Client: Which surface of the target does this antibody cover? The target is a leucine-rich repeat-containing protein from Candidatus Electronema aureum, possibly just one domain of it.

Target sequence: MSKEEALRRIKEAAETGATELNLDFQKLTELPLELFQLTNLTCLALVHNHLTSLPPEIVQLTNLRELWLYGNPLTSPPIEIAYKGIKAIREYFAAAKEGTKE

Starting antibody Fv: VH: EVQLVESGGGLVQPGRSLRLSCAASGFTFSDKHMHWVRQAPGKGLEWVSGISSGGRMIGYADSVKGRFTISRDNAKNSLYLQMNSLRAEDTALYYCAKVNSGESFGGIALDVWGQGTMVTVSS VL: DIQMTQSPSSVSASVGDRVTITCRATQGIKYLLAWYQQKPGKAPKLLIYAGSKLQSGVPSRFSGSGSGTDFTLTISSLQPEDFATYYCQQGYGITATFGGGTKVEIK

Modelled complex:
């Protein structure tokens, strides 16, 4: 299955210090935890996977400027927020965090 | 000033190859996704290929997939299109174009275009 | 592959007219659509991106609307410099598709 290919690509990106990672069409239902160690990433492509949610850990990718999410069944964050890009996604998670502290 | 200048077009026979170049200036080339768009004489615009700022994400139109290769050299501020197995239907003016921001959050929008380089594929 | 159908293919209009051009995608593309103007012998010029956002330097008589599959470019009061061909383009990430174009001609 494509989880093994996704993990292979993540490992290669870690070894090379890659700033871009393509995980399009990998049939992912969730993101591998290893992904969130790739702090050099500026662009992450996740087009046409099976993701229903993004984990809050996505904000750990602080250099990320582009997150490509077209073709996923996202409900969290809401799809209209997700398609505005990584800045809107960070704001969504920041607002959710502040709401829980109340 | 932001400029894109294409070169490498010409007259070639079917089945032959050409390599197009696009020289970029006036912006940080390594921050921008880049695209090739073509226009056959008297016809509409046809997207050909795109490449991400770091070169790891690449897309091709079905009509050129397997025959054309997009590449970039960020140290030389240059974009390339290697066109193999050329056909008469590849005859067009080929434009190089850049995305209007460093982030692609609102979709692809091409704000600076070159003037194009003409490729004619004819016996 | 997402295909874009643009209509009409041409329109004859007079200065001052309201002109409406439509673009339809074969599947939903949210608001991820751009509009371009092209005059003969020149490269295309970006007018509208993200469905409705006006590119810097573009006159406010141009507006874009729509989402999902159906999109509209409107020129509220046609000016002499607006006689040109207009293209829609969908795209997200690294791939794109243009519509077939709409030629706006003087009546």
């Amino acid at each position: 299955m494509s989880k093994e290919e996704a993990l292979r690509r993540i490992k290669e990106a870690a070894e090379t210090g890659a700033t871009e990672l393509n995980l399009d069409f990998q049939k992912l239902t969730e993101l591998p935890l290893e992904l969130f160690q790739l702090t050099n990433l500026t662009c992450l492509a996740l087009v046409h996977n099976h993701l229903t949610s993004l984990p809050p850990e996505i904000v750990q990718l602080t250099n990320l400027r582009e997150l490509w999410l077209y073709g996923n069944p996202l409900t969290s964050p809401p799809i209209e927020i997700a398609y505005k890009g990584i800045k809107a996604i960070r704001e969504y998670f920041a607002a959710a965090k502040e709401g829980t502290k109340e | 000033e932001v400029q894109l200048v294409e070169s490498g077009g010409g007259l070639v026979q079917p089945g032959r190859s050409l390599r197009l170049s696009c020289a970029a200036s006036g912006f940080t080339f390594s921050d921008k996704h880049m695209h090739w768009v073509r226009q056959a004489p008297g016809k509409g615009l046809e997207w050909v290929s795109g490449i991400s700022s770091g070169g790891r994400m690449i897309g091709y139109a079905d009509s050129v997939k397997g025959r054309f290769t997009i590449s970039r050299d960020n140290a030389k501020n240059s974009l390339y299109l290697q066109m193999n197995s050329l056909r008469a239907e590849d005859t067009a003016l080929y434009y190089c174009a850049k995305v209007n921001s460093g982030e692609s959050f609102g979709g692809i929008a091409l704000d600076v275009w070159g003037q194009g380089t003409m490729v004619t594929v004819s016996s | 592959d997402i295909q874009m159908t643009q209509s009409p293919s041409s329109v004859s209009a007079s200065v001052g007219d309201r002109v409406t051009i439509t673009c339809r995608a074969t599947q939903g593309i949210k608001y991820l659509l751009a509009w371009y103007q092209q005059k003969p012998g020149k490269a295309p010029k970006l007018l509208i991106y993200a469905g409705s956002k006006l590119q810097s330097g573009v006159p406010s008589r141009f507006s874009g609307s729509g989402s999902g599959t159906d999109f509209t470019l409107t020129i509220s009061s046609l000016q002499p410099e607006d006689f040109a061909t207009y293209y829609c383009q969908q795209g997200y990430g690294i791939t794109a598709t243009f519509g077939g174009g709409t030629k706006v001609e003087i009546k």

Consultant: It covers neighbouring strands carrying Glu20, Asn22, Glu66 and Trp68, a loop bearing Tyr70, and Tyr83 on a helix. Numbering is sequential along each chain; residues marked VH or VL are the antibody's, and the rest are the target's. The structures and every rise or fall in binding come from computation, with no measurement to confirm them.

Client: The first round changes VH methionine 57 to isoleucine, VH phenylalanine 105 to tyrosine and VL lysine 30 to glutamate. What happens?

Consultant: VH Met57, in CDR-H2, lies against Glu20, Asn22, Cys43, Ala45 and Trp68. VH Phe105, in CDR-H3, grazes Tyr83 and Lys84, while VL Lys30, in CDR-L1, rests on Tyr83. Computed binding goes up, and all three mutations stay. The isoleucine keeps Glu20, Asn22 and Trp68, the tyrosine skims Tyr83, and the glutamate reaches both Tyr70 and Tyr83. That added contact may help, but no mutation can be credited alone.

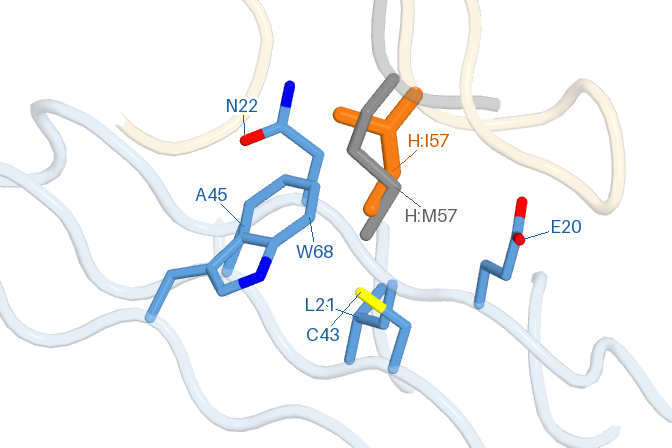
VH methionine 57 to isoleucine near Glu20, Asn22 and Trp68, with the old side chain gray, the new one orange and target residues blue. Each close-up shows one of several predicted models, with close polar atoms joined by dashes; some don't hold up in repeat predictions, and the text doesn't count them.

Client: What about VL leucine 32 to phenylalanine?

Consultant: This CDR-L1 leucine sits against Tyr70. Computed binding goes down. The phenylalanine still meets Tyr70, but the antibody shifts, and neighbouring VL residues lose packing on Tyr70, Tyr83 and Val47. The ring probably needs more room than it has.

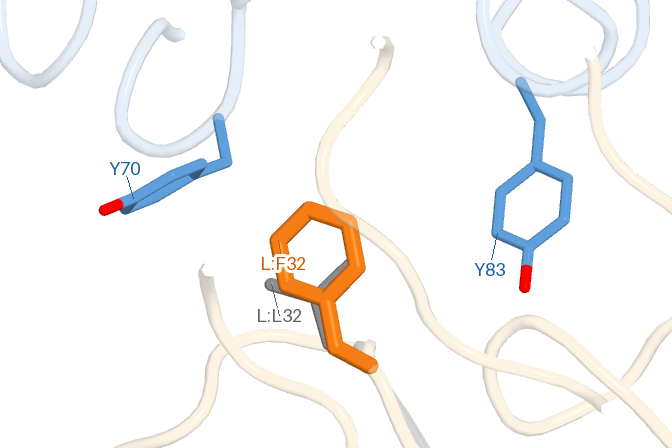
VL leucine 32 to phenylalanine near Tyr70 and Tyr83, with the old binder overlaid on the new pose.

Client: And VH arginine 56 to leucine with VL glycine 93 to leucine?

Consultant: VH Arg56 touches Ala18 and Glu20, hydrogen-bonding to the latter through its backbone. VL Gly93, in CDR-L3, just brushes Trp68. Computed binding drops sharply. No reliable pose emerges, so contacts cannot tell us which leucine is responsible.

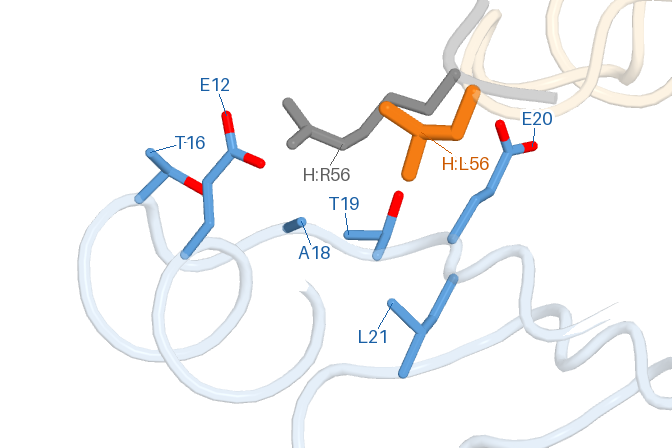
VH arginine 56 to leucine near Ala18 and Glu20, with the variant overlaid on the earlier pose.

Client: Suppose VH serine 52 goes to asparagine and VH tyrosine 105 to proline.

Consultant: The serine hydrogen-bonds to Glu20, and the tyrosine lightly touches Tyr83. Again computed binding goes far down, and the antibody's placement is uncertain. Asparagine might disturb the Glu20 bond, or proline might distort CDR-H3.

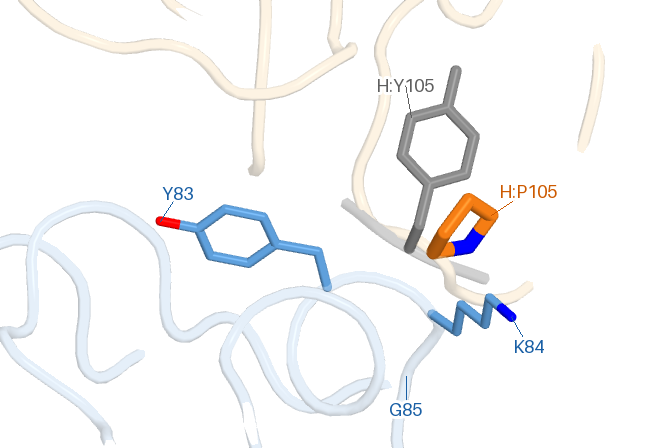
VH tyrosine 105 to proline near Tyr83, Lys84 and Gly85.

Client: How about VH arginine 56 to tryptophan with VH isoleucine 57 to histidine?

Consultant: The arginine contacts Ala18 and Glu20, the isoleucine Glu20, Asn22 and Trp68. Computed binding is about level, so neither mutation is kept. In a shifted pose, the tryptophan bonds to Glu20 and spreads over Thr42, Cys43, Arg65 and Glu66, while the histidine bonds to Trp68. VH Ser52 trades Glu20 for Glu66, and VH His33 loses Glu66. Gains and losses seem to cancel.

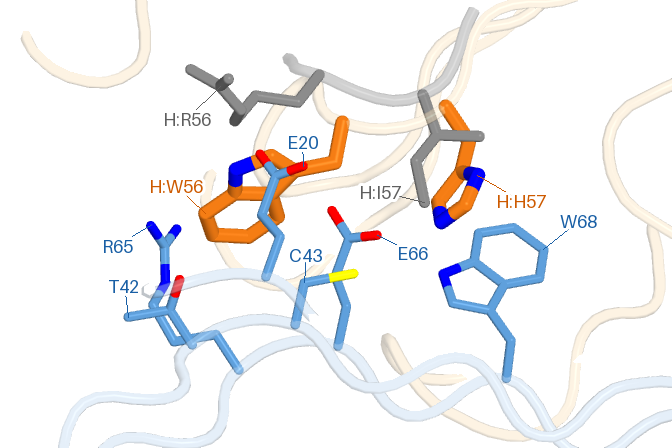
VH arginine 56 to tryptophan and isoleucine 57 to histidine near Glu20, Glu66 and Trp68, with the old binder overlaid on the new pose.

Client: What of VH arginine 56 to serine with VH glycine 107 to histidine?

Consultant: The arginine still lies on Ala18 and Glu20; the CDR-H3 glycine has no lasting target contact. Computed binding goes up, and both mutations join the best design so far. The serine bonds to Glu20 through its hydroxyl as well as its backbone, which plausibly helps. The histidine makes no steady contact, though an indirect effect remains possible.

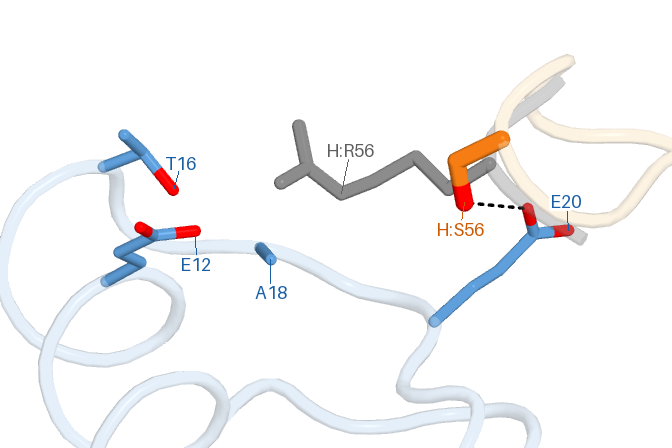
VH arginine 56 to serine near Ala18 and Glu20.

Client: Then VH glycine 54 to leucine?

Consultant: The glycine's backbone hydrogen-bonds to Glu20. There is a large fall in computed binding. The leucine keeps that bond and adds packing on Glu20, while VH His33 loses its packing on Glu66. Perhaps this CDR-H2 turn needs a backbone shape that glycine adopts most easily.

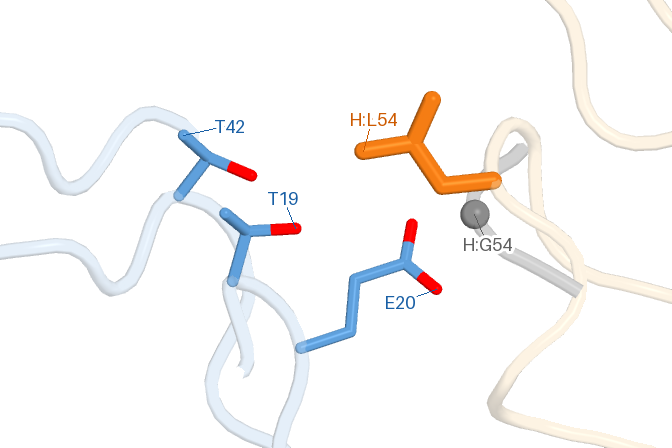
VH glycine 54 to leucine near Thr19, Glu20 and Thr42.

Client: What if we restore three starting residues: VH serine 56 to arginine, VH tyrosine 105 to phenylalanine and VL glutamate 30 to lysine?

Consultant: The serine bonds to Glu20, the tyrosine rests on Tyr83, and the glutamate touches Tyr70 and Tyr83. Computed binding goes down. The arginine lacks the side-chain bond to Glu20, the phenylalanine moves to Gly85, and the lysine retains only Tyr83. This supports the newer residues as a group.

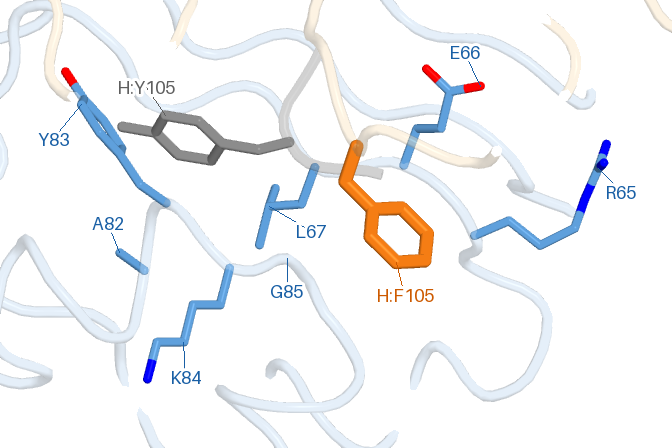
VH tyrosine 105 to phenylalanine near Tyr83, Lys84 and Gly85.

Client: Take VH histidine 33 to aspartate, VL glycine 28 to alanine and VL isoleucine 94 to alanine.

Consultant: The histidine, in CDR-H1, bonds to Glu66 and packs against it and Trp68. The glycine's backbone bonds to Tyr70, and the isoleucine grazes Trp68. Together the mutations send computed binding down. Both alanines preserve those contacts, but the aspartate puts negative charge beside Glu66. Repulsion is a likely cause, though not isolated. VH Ser53 also loses Glu20, while VH Asp31 gains a salt bridge to Arg65.

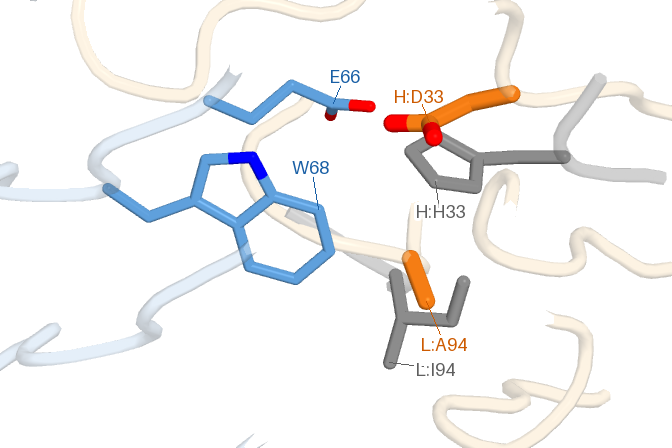
VH histidine 33 to aspartate and VL isoleucine 94 to alanine near Glu66 and Trp68.

Client: And VH isoleucine 57 to tyrosine?

Consultant: The isoleucine nestles against Glu20, Asn22 and Trp68. Computed binding goes down steeply. The tyrosine packs on Asn22, Ala45 and Trp68 and bonds to Asp24, but leaves Glu20, and VH His33 loses its packing on Glu66. The long, rigid side chain may fit poorly against these strands.

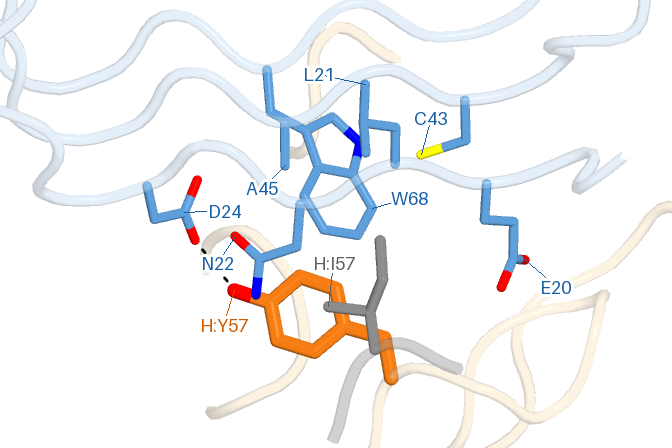
VH isoleucine 57 to tyrosine near Asn22, Asp24, Ala45 and Trp68.

Client: What does VL tyrosine 31 to arginine do?

Consultant: This CDR-L1 tyrosine packs against Tyr83 and bonds to its backbone. Up goes computed binding, and the arginine is carried forward. It keeps the packing without that bond. Elsewhere, VH Asp31 pairs with Arg65, and VH Tyr105 gains Ile79 and a backbone bond to Leu69, although VH His33 loses its bond to Glu66 and VL Glu30 leaves Tyr83. The benefit may come partly from this resettling.

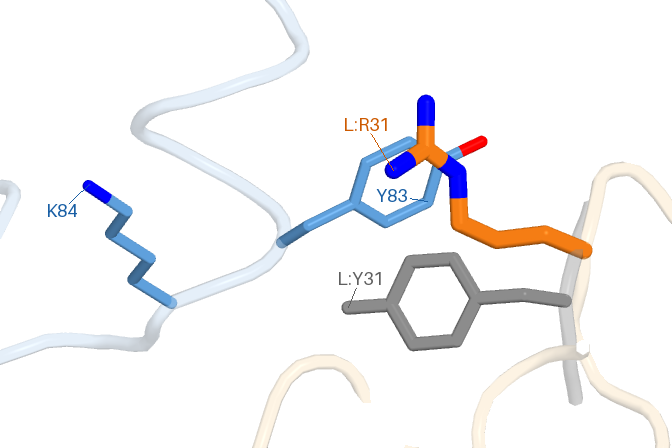
VL tyrosine 31 to arginine near Tyr83 and Lys84.

Client: How does VH glycine 54 to histidine fare?

Consultant: The glycine still offers its backbone to Glu20. Computed binding ends up far lower. The histidine keeps that bond, packs on Thr19 and Glu20, and bonds to Thr19, so the contacts don't explain the loss. With leucine faring similarly, the turn probably depends on glycine's flexibility or small size.

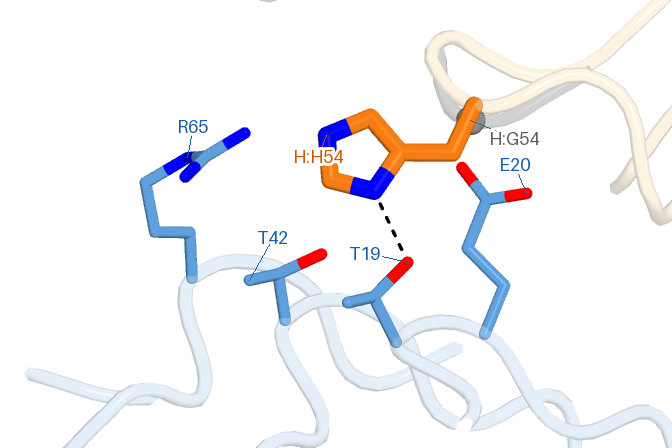
VH glycine 54 to histidine near Thr19 and Glu20.

Client: And VH glycine 106 to glutamate?

Consultant: This CDR-H3 glycine makes only glancing contact with Leu67 and Trp68. Computed binding goes down. The glutamate lies along Trp68, Leu69 and Tyr70 and bonds to the backbone of the latter two. However, VH Tyr105 loses its hold on Leu69 and VH Ser53 its bond to Glu20, suggesting that the new contacts displace more useful ones.

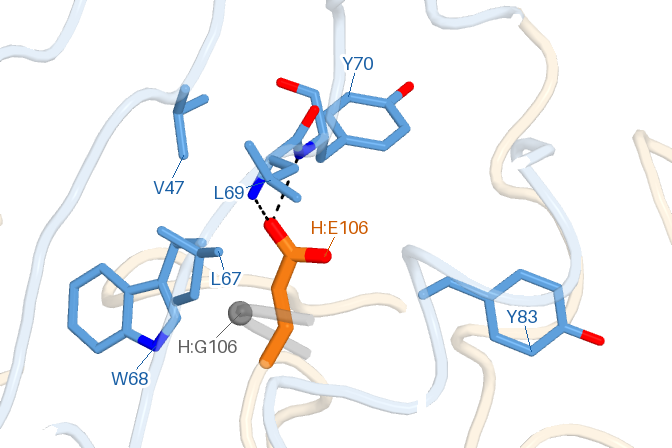
VH glycine 106 to glutamate near Trp68, Leu69 and Tyr70.

Client: What about VL isoleucine 94 to tyrosine?

Consultant: The isoleucine, in CDR-L3, now leans on Trp68. The mutation takes computed binding a long way down. The tyrosine retains Trp68 and bonds to Asp24, but VH Ile57 loses Asn22 and Trp68. Despite new hydrogen bonds elsewhere, the ring seems to crowd out that packing.

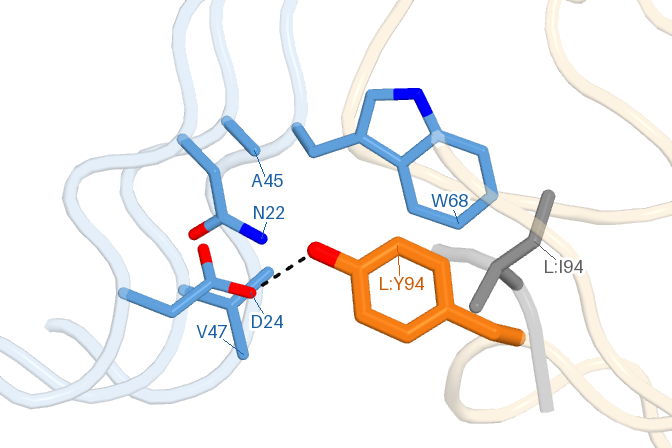
VL isoleucine 94 to tyrosine near Asn22, Asp24 and Trp68.

Client: Consider VH glutamate 103 to serine with VL tyrosine 92 to valine.

Consultant: The CDR-H3 glutamate skims Tyr83, Lys84 and Gly85; the CDR-L3 tyrosine covers Val47, His48 and Tyr70. Computed binding hardly moves, and the best design so far stands. The serine grazes Glu66 and the valine keeps only Tyr70. New contacts with Tyr83 from VH Ser104 and VL Leu32 may compensate.

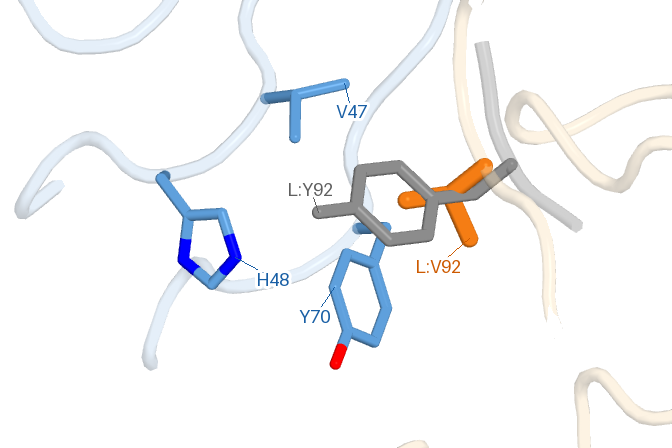
VL tyrosine 92 to valine near Val47, His48 and Tyr70.

Client: And VH histidine 33 to arginine?

Consultant: By now the histidine packs on Glu66 and Trp68 without a hydrogen bond. Computed binding goes up, so this mutation stays. The arginine preserves both contacts and adds a salt bridge to Glu66. Opposite charges probably explain the gain, consistent with the decline in the round that placed aspartate here.

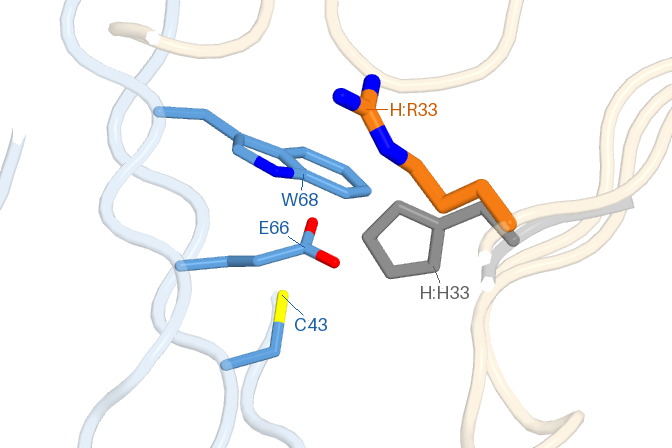
VH histidine 33 to arginine near Glu66 and Trp68.

Client: What follows from VL glycine 93 to valine?

Consultant: The glycine sits at the edge of Trp68. With valine, computed binding goes down. It packs on Val47 and Trp68, but VL Ile94 loses Trp68. Space looks tight here, which would also fit the earlier round that included leucine at this position.

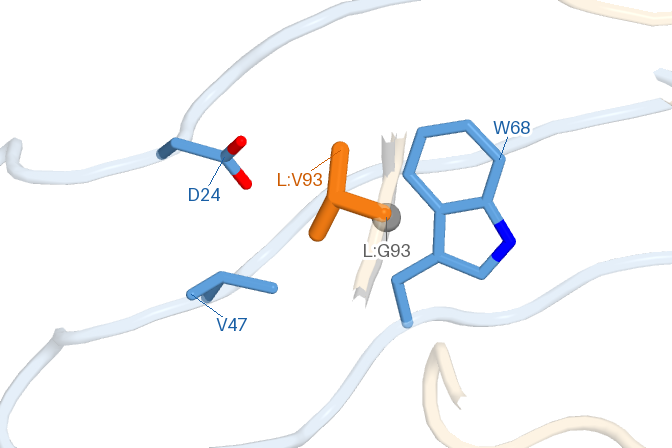
VL glycine 93 to valine near Val47 and Trp68.

Client: And VL arginine 31 to aspartate?

Consultant: In the best design so far, the arginine packs on Tyr83 and also forms a salt bridge with Glu80. Computed binding goes down heavily. The aspartate still touches Tyr83, but the bridge is gone, and a negative charge probably suits the neighbourhood of Glu80 poorly.

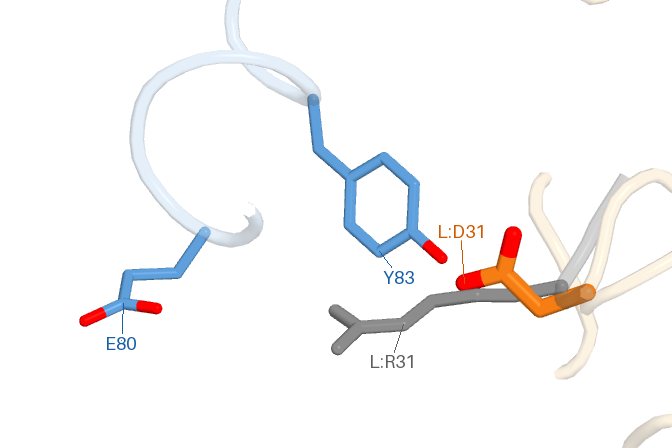
VL arginine 31 to aspartate near Glu80 and Tyr83.

Client: Which design comes out best overall?

Consultant: The one with VH Arg33, Ser56, Ile57, Tyr105 and His107, plus VL Glu30 and Arg31. Its computed binding is far above the starting design's, and its interface is predicted with confidence.

Final sequence: VH: EVQLVESGGGLVQPGRSLRLSCAASGFTFSDKRMHWVRQAPGKGLEWVSGISSGGSIIGYADSVKGRFTISRDNAKNSLYLQMNSLRAEDTALYYCAKVNSGESYGHIALDVWGQGTMVTVSS VL: DIQMTQSPSSVSASVGDRVTITCRATQGIERLLAWYQQKPGKAPKLLIYAGSKLQSGVPSRFSGSGSGTDFTLTISSLQPEDFATYYCQQGYGITATFGGGTKVEIK

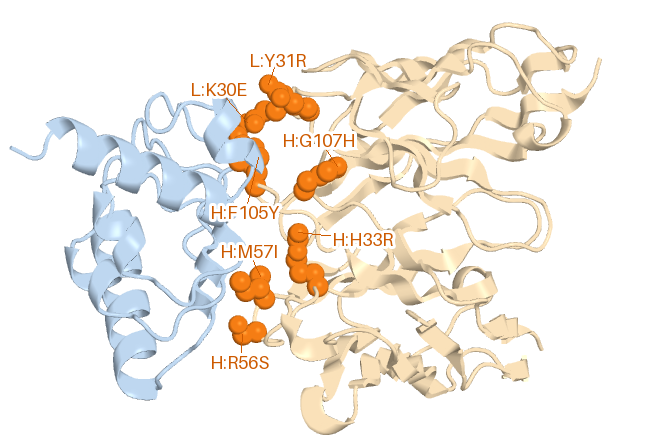
The final complex, with the target pale blue, the binder pale orange and side chains that differ from the start as orange spheres.

Client: So what does this target want from a binder?

Consultant: The predictions favor complementary charges: VH Arg33 against Glu66, VL Arg31 against Glu80, and VH Asp31 against Arg65. Glu20 is best met by the small hydrogen-bonding residues at VH 52 to 56, with glycine at VH 54.

Around Trp68 they favor moderately sized hydrophobic side chains, namely isoleucine at VH 57 and VL 94. Tyr70 takes packing from VL Glu30, Leu32 and Tyr92 and a backbone bond from VL Gly28. VH Tyr105 spans Leu69 and the helix through Tyr83, to which VL Glu30 also hydrogen-bonds.

They disfavor negative charge facing Glu80 and probably Glu66, tyrosine at VH 57 or VL 94, phenylalanine at VL 32, and the larger side chains tried in place of glycine at VH 54, VH 106 and VL 93. Those bulkier residues often make new contacts, yet computed binding still goes down.